# Mutations in a minibinder against RsbW

The target is the serine/threonine-protein kinase RsbW from Sagittula.

Target sequence: MKAQCLDGDRLSIRTSLRSTPDAVSETLREVRVRLNDMPPLDCLDSTWEVIVAEVLNNIVEHAYDDSHTGEIDLTLLFGPTTMNAEFIDYGRAMPNGTLPCPRDADLDVPRADLPEGGFGWMLIHTLASHVEYRHDGGSNRLALELRLDTKS

Starting binder: EPPFRSMDDLKAYVYSALREFLDNYPEQGPGGFYNLFRRVFRLARRSFPDLTGRALLDIFIEALKQ

In silico complex, binder last:
Amino acid sequence: MKAQCLDGDRLSIRTSLRSTPDAVSETLREVRVRLNDMPPLDCLDSTWEVIVAEVLNNIVEHAYDDSHTGEIDLTLLFGPTTMNAEFIDYGRAMPNGTLPCPRDADLDVPRADLPEGGFGWMLIHTLASHVEYRHDGGSNRLALELRLDTKS
Amino acid sequence: EPPFRSMDDLKAYVYSALREFLDNYPEQGPGGFYNLFRRVFRLARRSFPDLTGRALLDIFIEALKQ
């Protein structure tokens, strides 16, 4: 993992990880350690971790099959007010070359069972201020922006 | 007997459950957040039959910000 402090208030993290649950967990732990060493980034709420974990777990689940693990190239840019994240993988594209579109109305109905599928993408779209996806030349790129806040 | 006496009890439960989830992330694997969300939703409906998935999601998001 390459971590670089910029201008005393920004953190750039670049790393590659295997597409496995254990690698996701280890990567998130390492990012937490780097943030904890860099005020004021040591006071962030947990939204960055949840959104990054949700994207990485989706790639682990869908991009590579069990017999062909691959790499995920992760870039995290923590600035004063925003985090920008980029996720590059070399596995299967999303169906139809687009992100699943969550149906917001499925959560507004009182009772019954929660919708099957799409919840992870709904969470990502709810937390992020911006999400982009592109499959191109044998690679998948997902980019997002998250507004940062401090925990109370 | 309902598992939560008030909405504040539910909010406190959600906060505690999220902290445990984040601390034990490797054991959860893919879909772990949704599994937690579904489990809490089922429990919360026993105390709040009119609770929507949207209302619970808002509680989860607020807890993440604390």

All structures and binding changes here are computational predictions, unconfirmed by measurement.

1. In the binder's third helix, R54 forms salt bridges with target D104 and D108, and L64 rests against target T47 and V50. What do R54S and L64D do to the strength of the complex? They are predicted to weaken it greatly and are dropped. The mutant cannot be placed reliably on the target. Removing salt bridges and putting a charge beside a valine could both be costly.

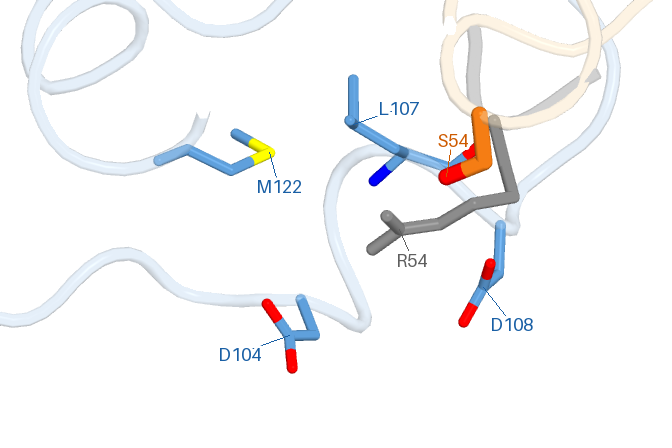
R54S overlaid on the earlier pose near target D104, L107, D108 and M122, with the old side chain gray, the new orange and target residues blue. These views use one predicted model apiece and draw its polar contacts as dashes; some don't hold up in repeat predictions, and the text doesn't count them.

2. Binder R45, in the second helix, grazes target R111 and A112, while loop residue L51 has no steady contact. Do R45L and L51D improve affinity? No, predicted affinity drops, and neither is kept. L45 still grazes R111, but binder P30 loses target E61, and Y34 loses target L114 and P115, suggesting an indirect effect on the fit.

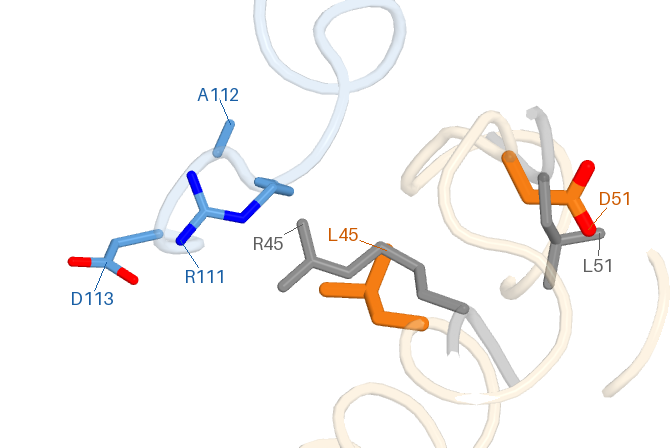
R45L and L51D, with target R111, A112 and D113.

3. Binder Y25, in the first helix, lies against target L28 and A53; G31, in the second, has no steady contact. Will Y25F and G31K let the binder engage more strongly? Yes, binding is predicted to strengthen, and both carry forward. F25 meets target E49 and A53, while K31 has no steady partner in this model. This patch may prefer a ring without a hydroxyl, though either mutation could be responsible.

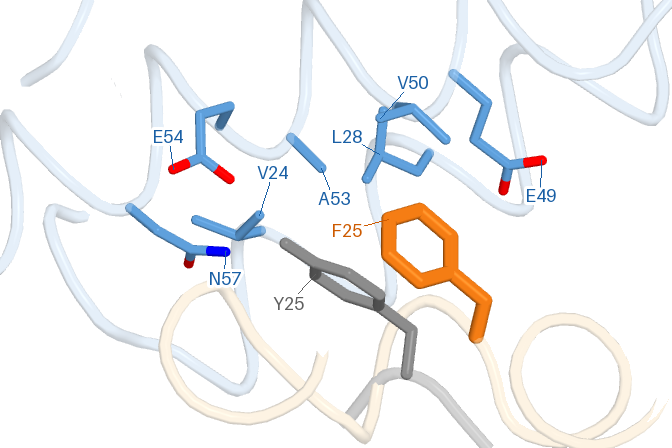
Y25F among target L28, E49, V50 and A53.

4. Binder F33, in the second helix, contacts target V50, F119 and L123, and terminal Q66 brushes target K151 and S152. How do F33Y and Q66I change affinity? They are expected to lower it and are discarded. Y33 retains F119 and L123, and I66 brushes K151. A hydroxyl may be awkward in such oily surroundings, although its effect is not isolated.

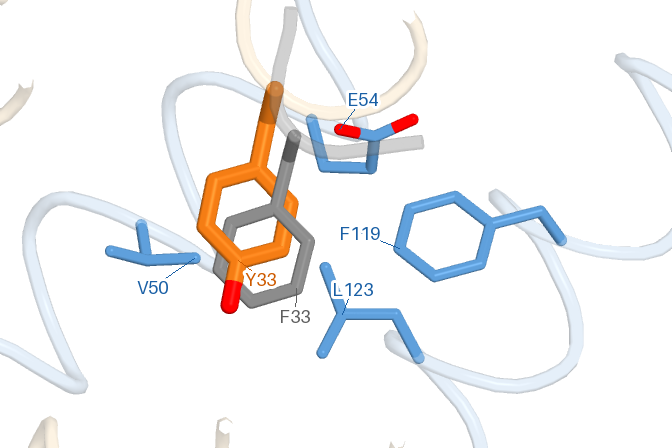
F33Y with target V50, E54, F119 and L123.

5. Binder R42, in the second helix, forms a salt bridge with target D113. Does the R42G mutant gain or lose affinity against the best design so far? Neither: predicted affinity is about the same, and R42 stays. Glycine makes no steady contact, so the bridge appears to contribute little.

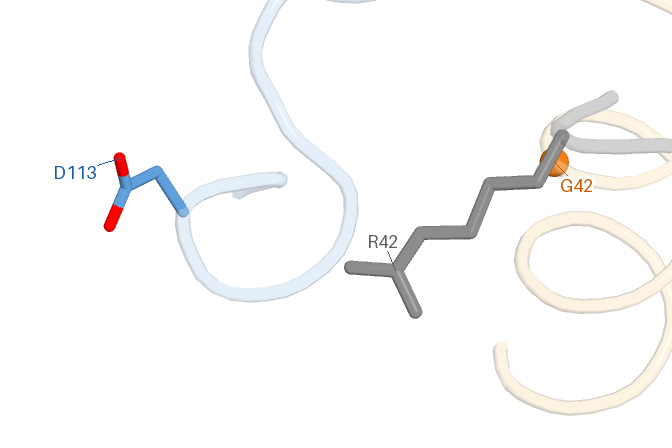
R42G beside target D113.

6. Binder P26, in the first helix, touches target S25 and L28; I61, in the third, touches target T126 and L127. What do P26D and I61V do to the complex? They strengthen it in the prediction, and both are kept. D26 forms a salt bridge with target R32, V61 retains L127, and binder L57 picks up T126. The new bridge may outweigh repulsion from nearby target E49, but V61 could also contribute.

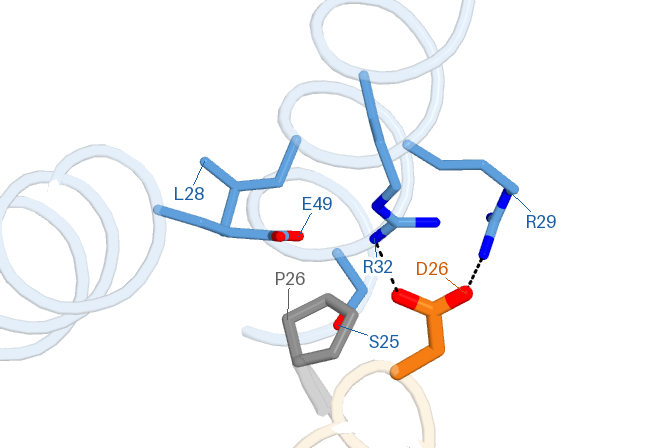
P26D among target S25, L28, R29, R32 and E49.

7. Binder F25 sits against target E49, V50 and A53, and loop residue P30 against target P21 and N57. Do F25N and P30Q improve affinity? No, computed affinity falls sharply, and both are rejected. The new amides only skim the target, and binder D26 loses its bridge to R32. Replacing nonpolar rings with polar side chains probably sacrifices close packing.

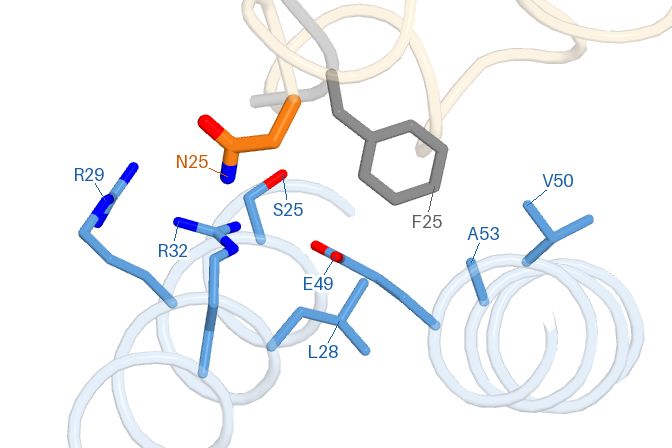
F25N near target S25, R29, R32, E49 and A53.

8. In the best design so far, K31 is now modelled in salt bridges with target E61 and E116, while F33 meets target V50, F119 and L123. Will K31L and F33V make the binder engage more strongly? No, predicted binding is far weaker, and neither stays. L31 merely brushes E116, and V33 reaches only F119. Lost charge pairing may matter, as may valine's short, branched shape.

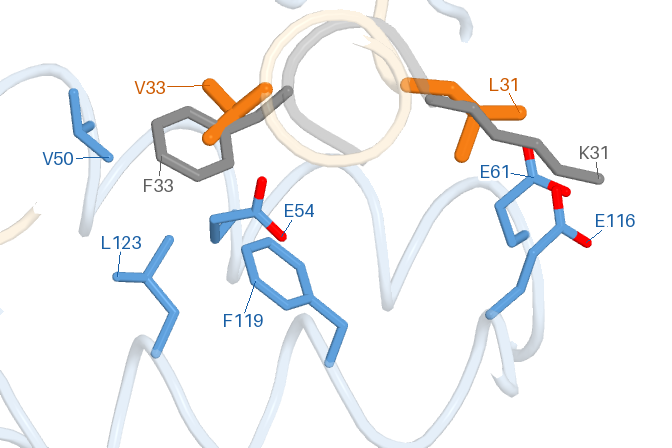
F33V and K31L, with target V50, E61, E116, F119 and L123.

9. Binder F33 occupies that same hydrophobic patch, and L64 touches target S46, T47 and V50. How do F33V and L64V change affinity? They are predicted to lower it greatly and are dropped. V33 contacts target E54, F119 and L123, and V64 keeps its neighbors and adds target L127, but binder D26 loses its salt bridge. The local contacts do not explain so large a loss; valine's poor suitability for helices may contribute.

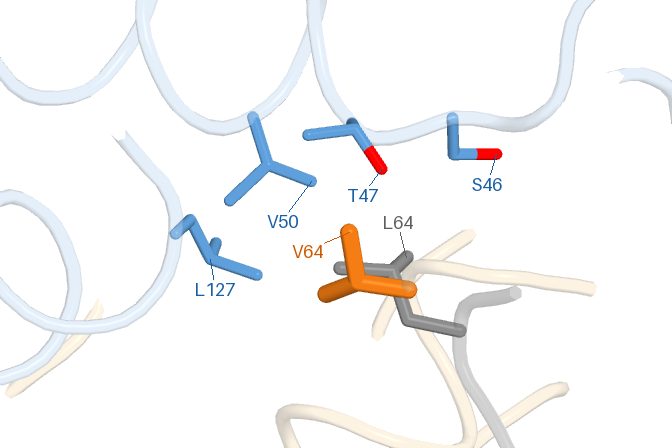
L64V with target S46, T47, V50 and L127.

10. Binder L22, in the first helix, rests on target S46. Does the L22M mutant gain or lose affinity? It gains predicted affinity and becomes the best design so far. M22 keeps S46 and also reaches target V50. This lone mutation earns the credit, probably because the longer, flexible side chain extends the nonpolar packing.

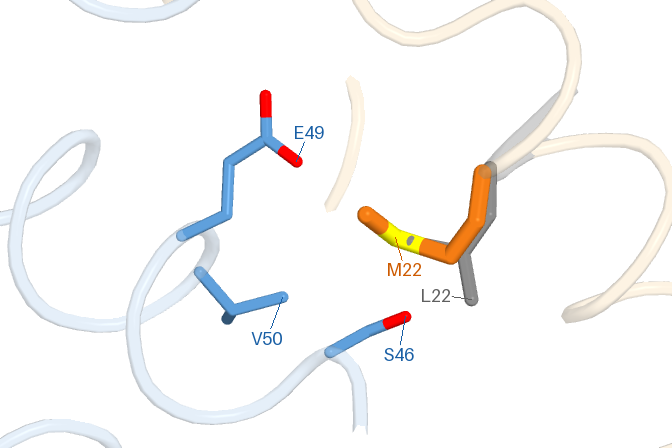
L22M beside target S46, E49 and V50.

11. Binder D58, in the third helix, has no steady target contact. What does D58N do to the strength of the complex? Nothing notable is predicted, so D58 remains. N58 also lacks a partner, suggesting that this charge matters little. Binder K31 loses its contacts with target E116 at no evident cost.

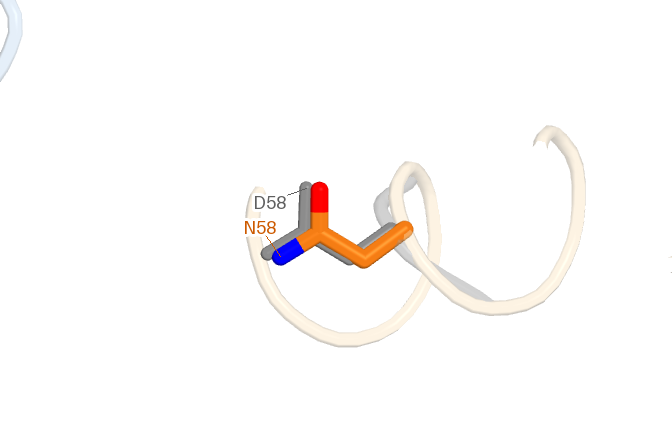
D58N, with no target residue near enough to draw.

12. Binder M22 touches target S46 and V50, while Y34, in the second helix, hydrogen-bonds to the target backbone at L114 and E116. Do M22Q and Y34F improve affinity? No, predicted affinity drops steeply, and both are discarded. Q22 hydrogen-bonds to S46 but loses V50. F34 still lies against target P115, E116 and F119, without the backbone bonds. Either the added polarity at 22 or the missing hydroxyl at 34 could be responsible.

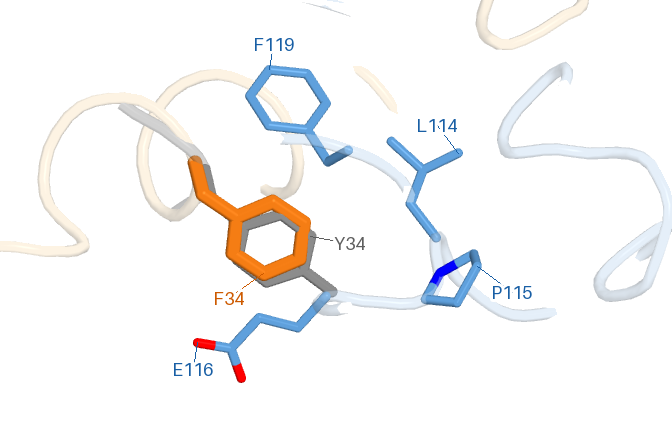
Y34F with target L114, P115, E116 and F119.

13. Binder K11, in the first helix, has no steady contact, and F33 touches target V50, F119 and L123. Will K11R and F33L let the binder engage more strongly? Yes, modelled binding strengthens, and both carry forward. R11 finds no partner, and L33 retains only F119. Elsewhere, binder R54 gains a salt bridge with target D104 and G53 a hydrogen bond with target D108, while some second-helix contacts disappear. Leucine suits helices better than valine and may let the binder settle differently, though R11 could contribute too.

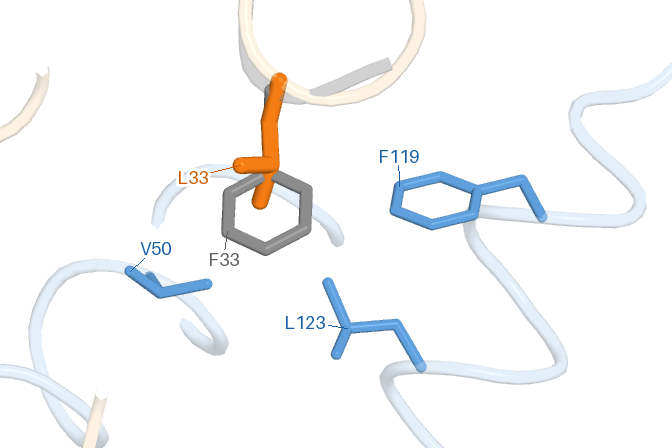
F33L with target V50, F119 and L123.

14. In the best design so far, R42 no longer has a steady target contact. How does R42E change affinity? It is expected to leave it about unchanged, and R42 stays. E42 has no partner either. Tolerance of both glycine and charge reversal suggests that this position has little role at the interface.

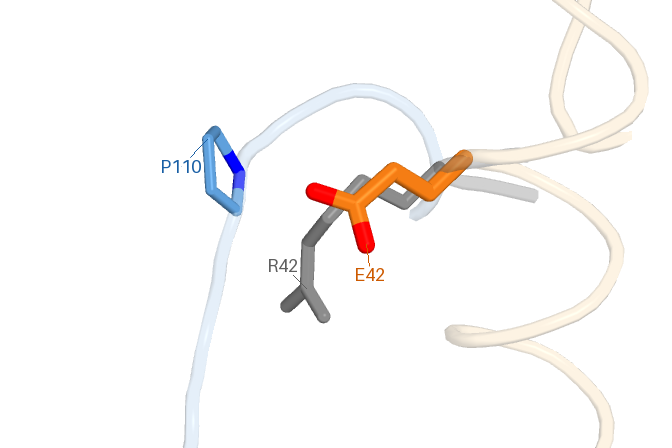
R42E near target P110.

15. Binder P30 rests against target P21 and N57, and Q66 grazes target K151 and S152. Does the mutant with P30V and Q66H gain or lose affinity? It loses a great deal of predicted affinity and is rejected. V30 meets target A53 and E54 instead, while H66 grazes K151. Proline's rigidity may position the loop, though the mutations are not separated.

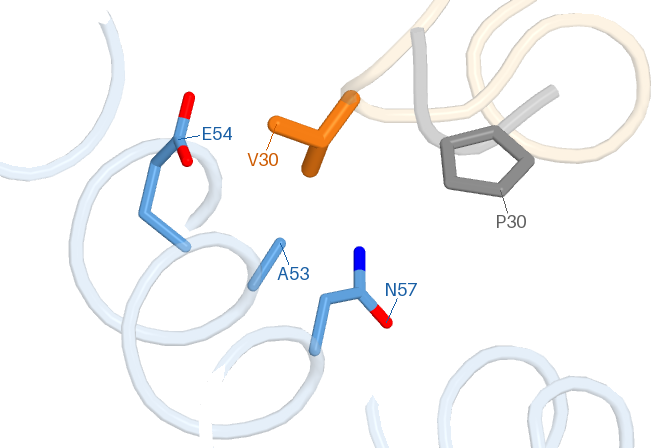
P30V near target A53, E54 and N57, with the old binder overlaid on the new pose.

16. Binder P30 has those same partners, and L64 now touches only target V50. What do P30M and L64M do to the complex? They are predicted to weaken it severely, and neither is kept. M30 moves to target E54, F119, G120 and L123, and M64 adds L123. Binder M22 loses target S46 and F25 loses target E49, so the new contacts may come at the price of a shifted fit.

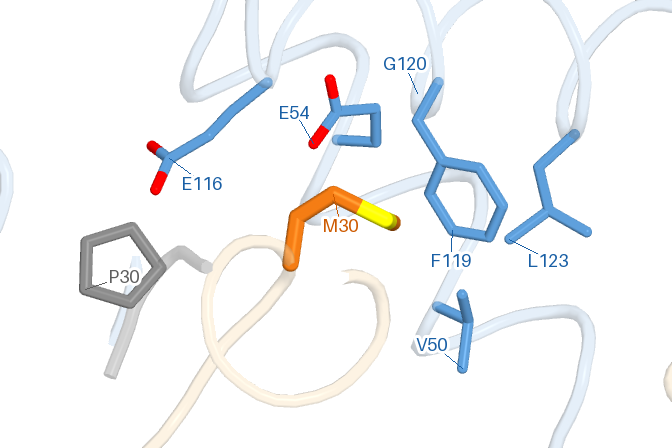
P30M near target E54, F119, G120 and L123, with the old binder overlaid on the new pose.

17. Binder D26 pairs with target R32 close to E49, and L64 rests on target V50. Do D26L and L64H improve affinity? No, computed affinity is far lower, and both are dropped. L26 lies against target S25, L28 and R29, and H64 still touches V50. The lost salt bridge and a polar ring beside valine are both plausible causes.

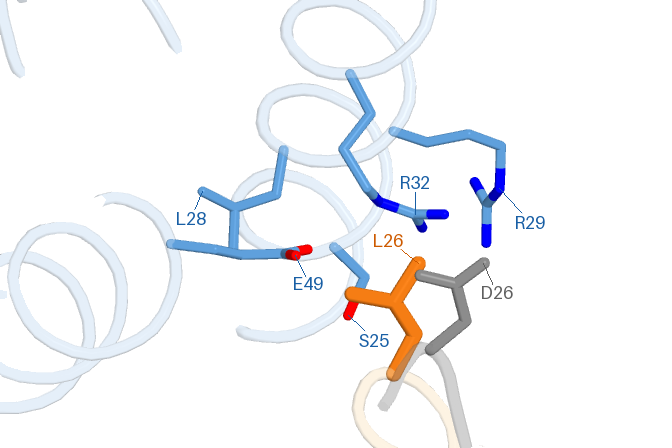
D26L among target S25, L28, R29, R32 and E49.

The best design overall is mutant 13, which carries K11R, L22M, Y25F, P26D, G31K, F33L and I61V and is predicted to bind far better than the start.

Final sequence: EPPFRSMDDLRAYVYSALREFMDNFDEQGPKGLYNLFRRVFRLARRSFPDLTGRALLDIFVEALKQ

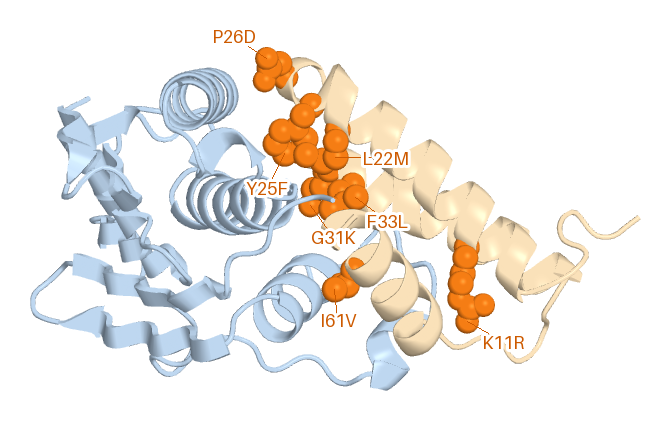
The final complex, with the target pale blue, the binder pale orange and side chains that differ from the start as orange spheres.

Against this target, the predictions favor nonpolar packing supported by complementary charges. In the binder's first helix, that means methionine at 22 reaching target V50, phenylalanine at 25 against target E49 and A53, and aspartate at 26 facing target R32. Next come proline at 30, against target P21 and N57, and lysine at 31, paired with target E61. Binder L33, Y34, F37 and L57 gather around target F119. In the third helix, R54 pairs with target D104, while V61 and L64 cover target L127 and V50, respectively. Binder positions 42 and 58 tolerate the changes tried.

The predictions disfavor mutants that replace binder P30, R54 or L64, put polar amides at 22 or 25, put valine or tyrosine at 33, remove the charge at 26 or 31, or strip the hydroxyl from Y34. These warnings all come from paired mutations, so each is tentative, and only L22M has a predicted benefit shown on its own.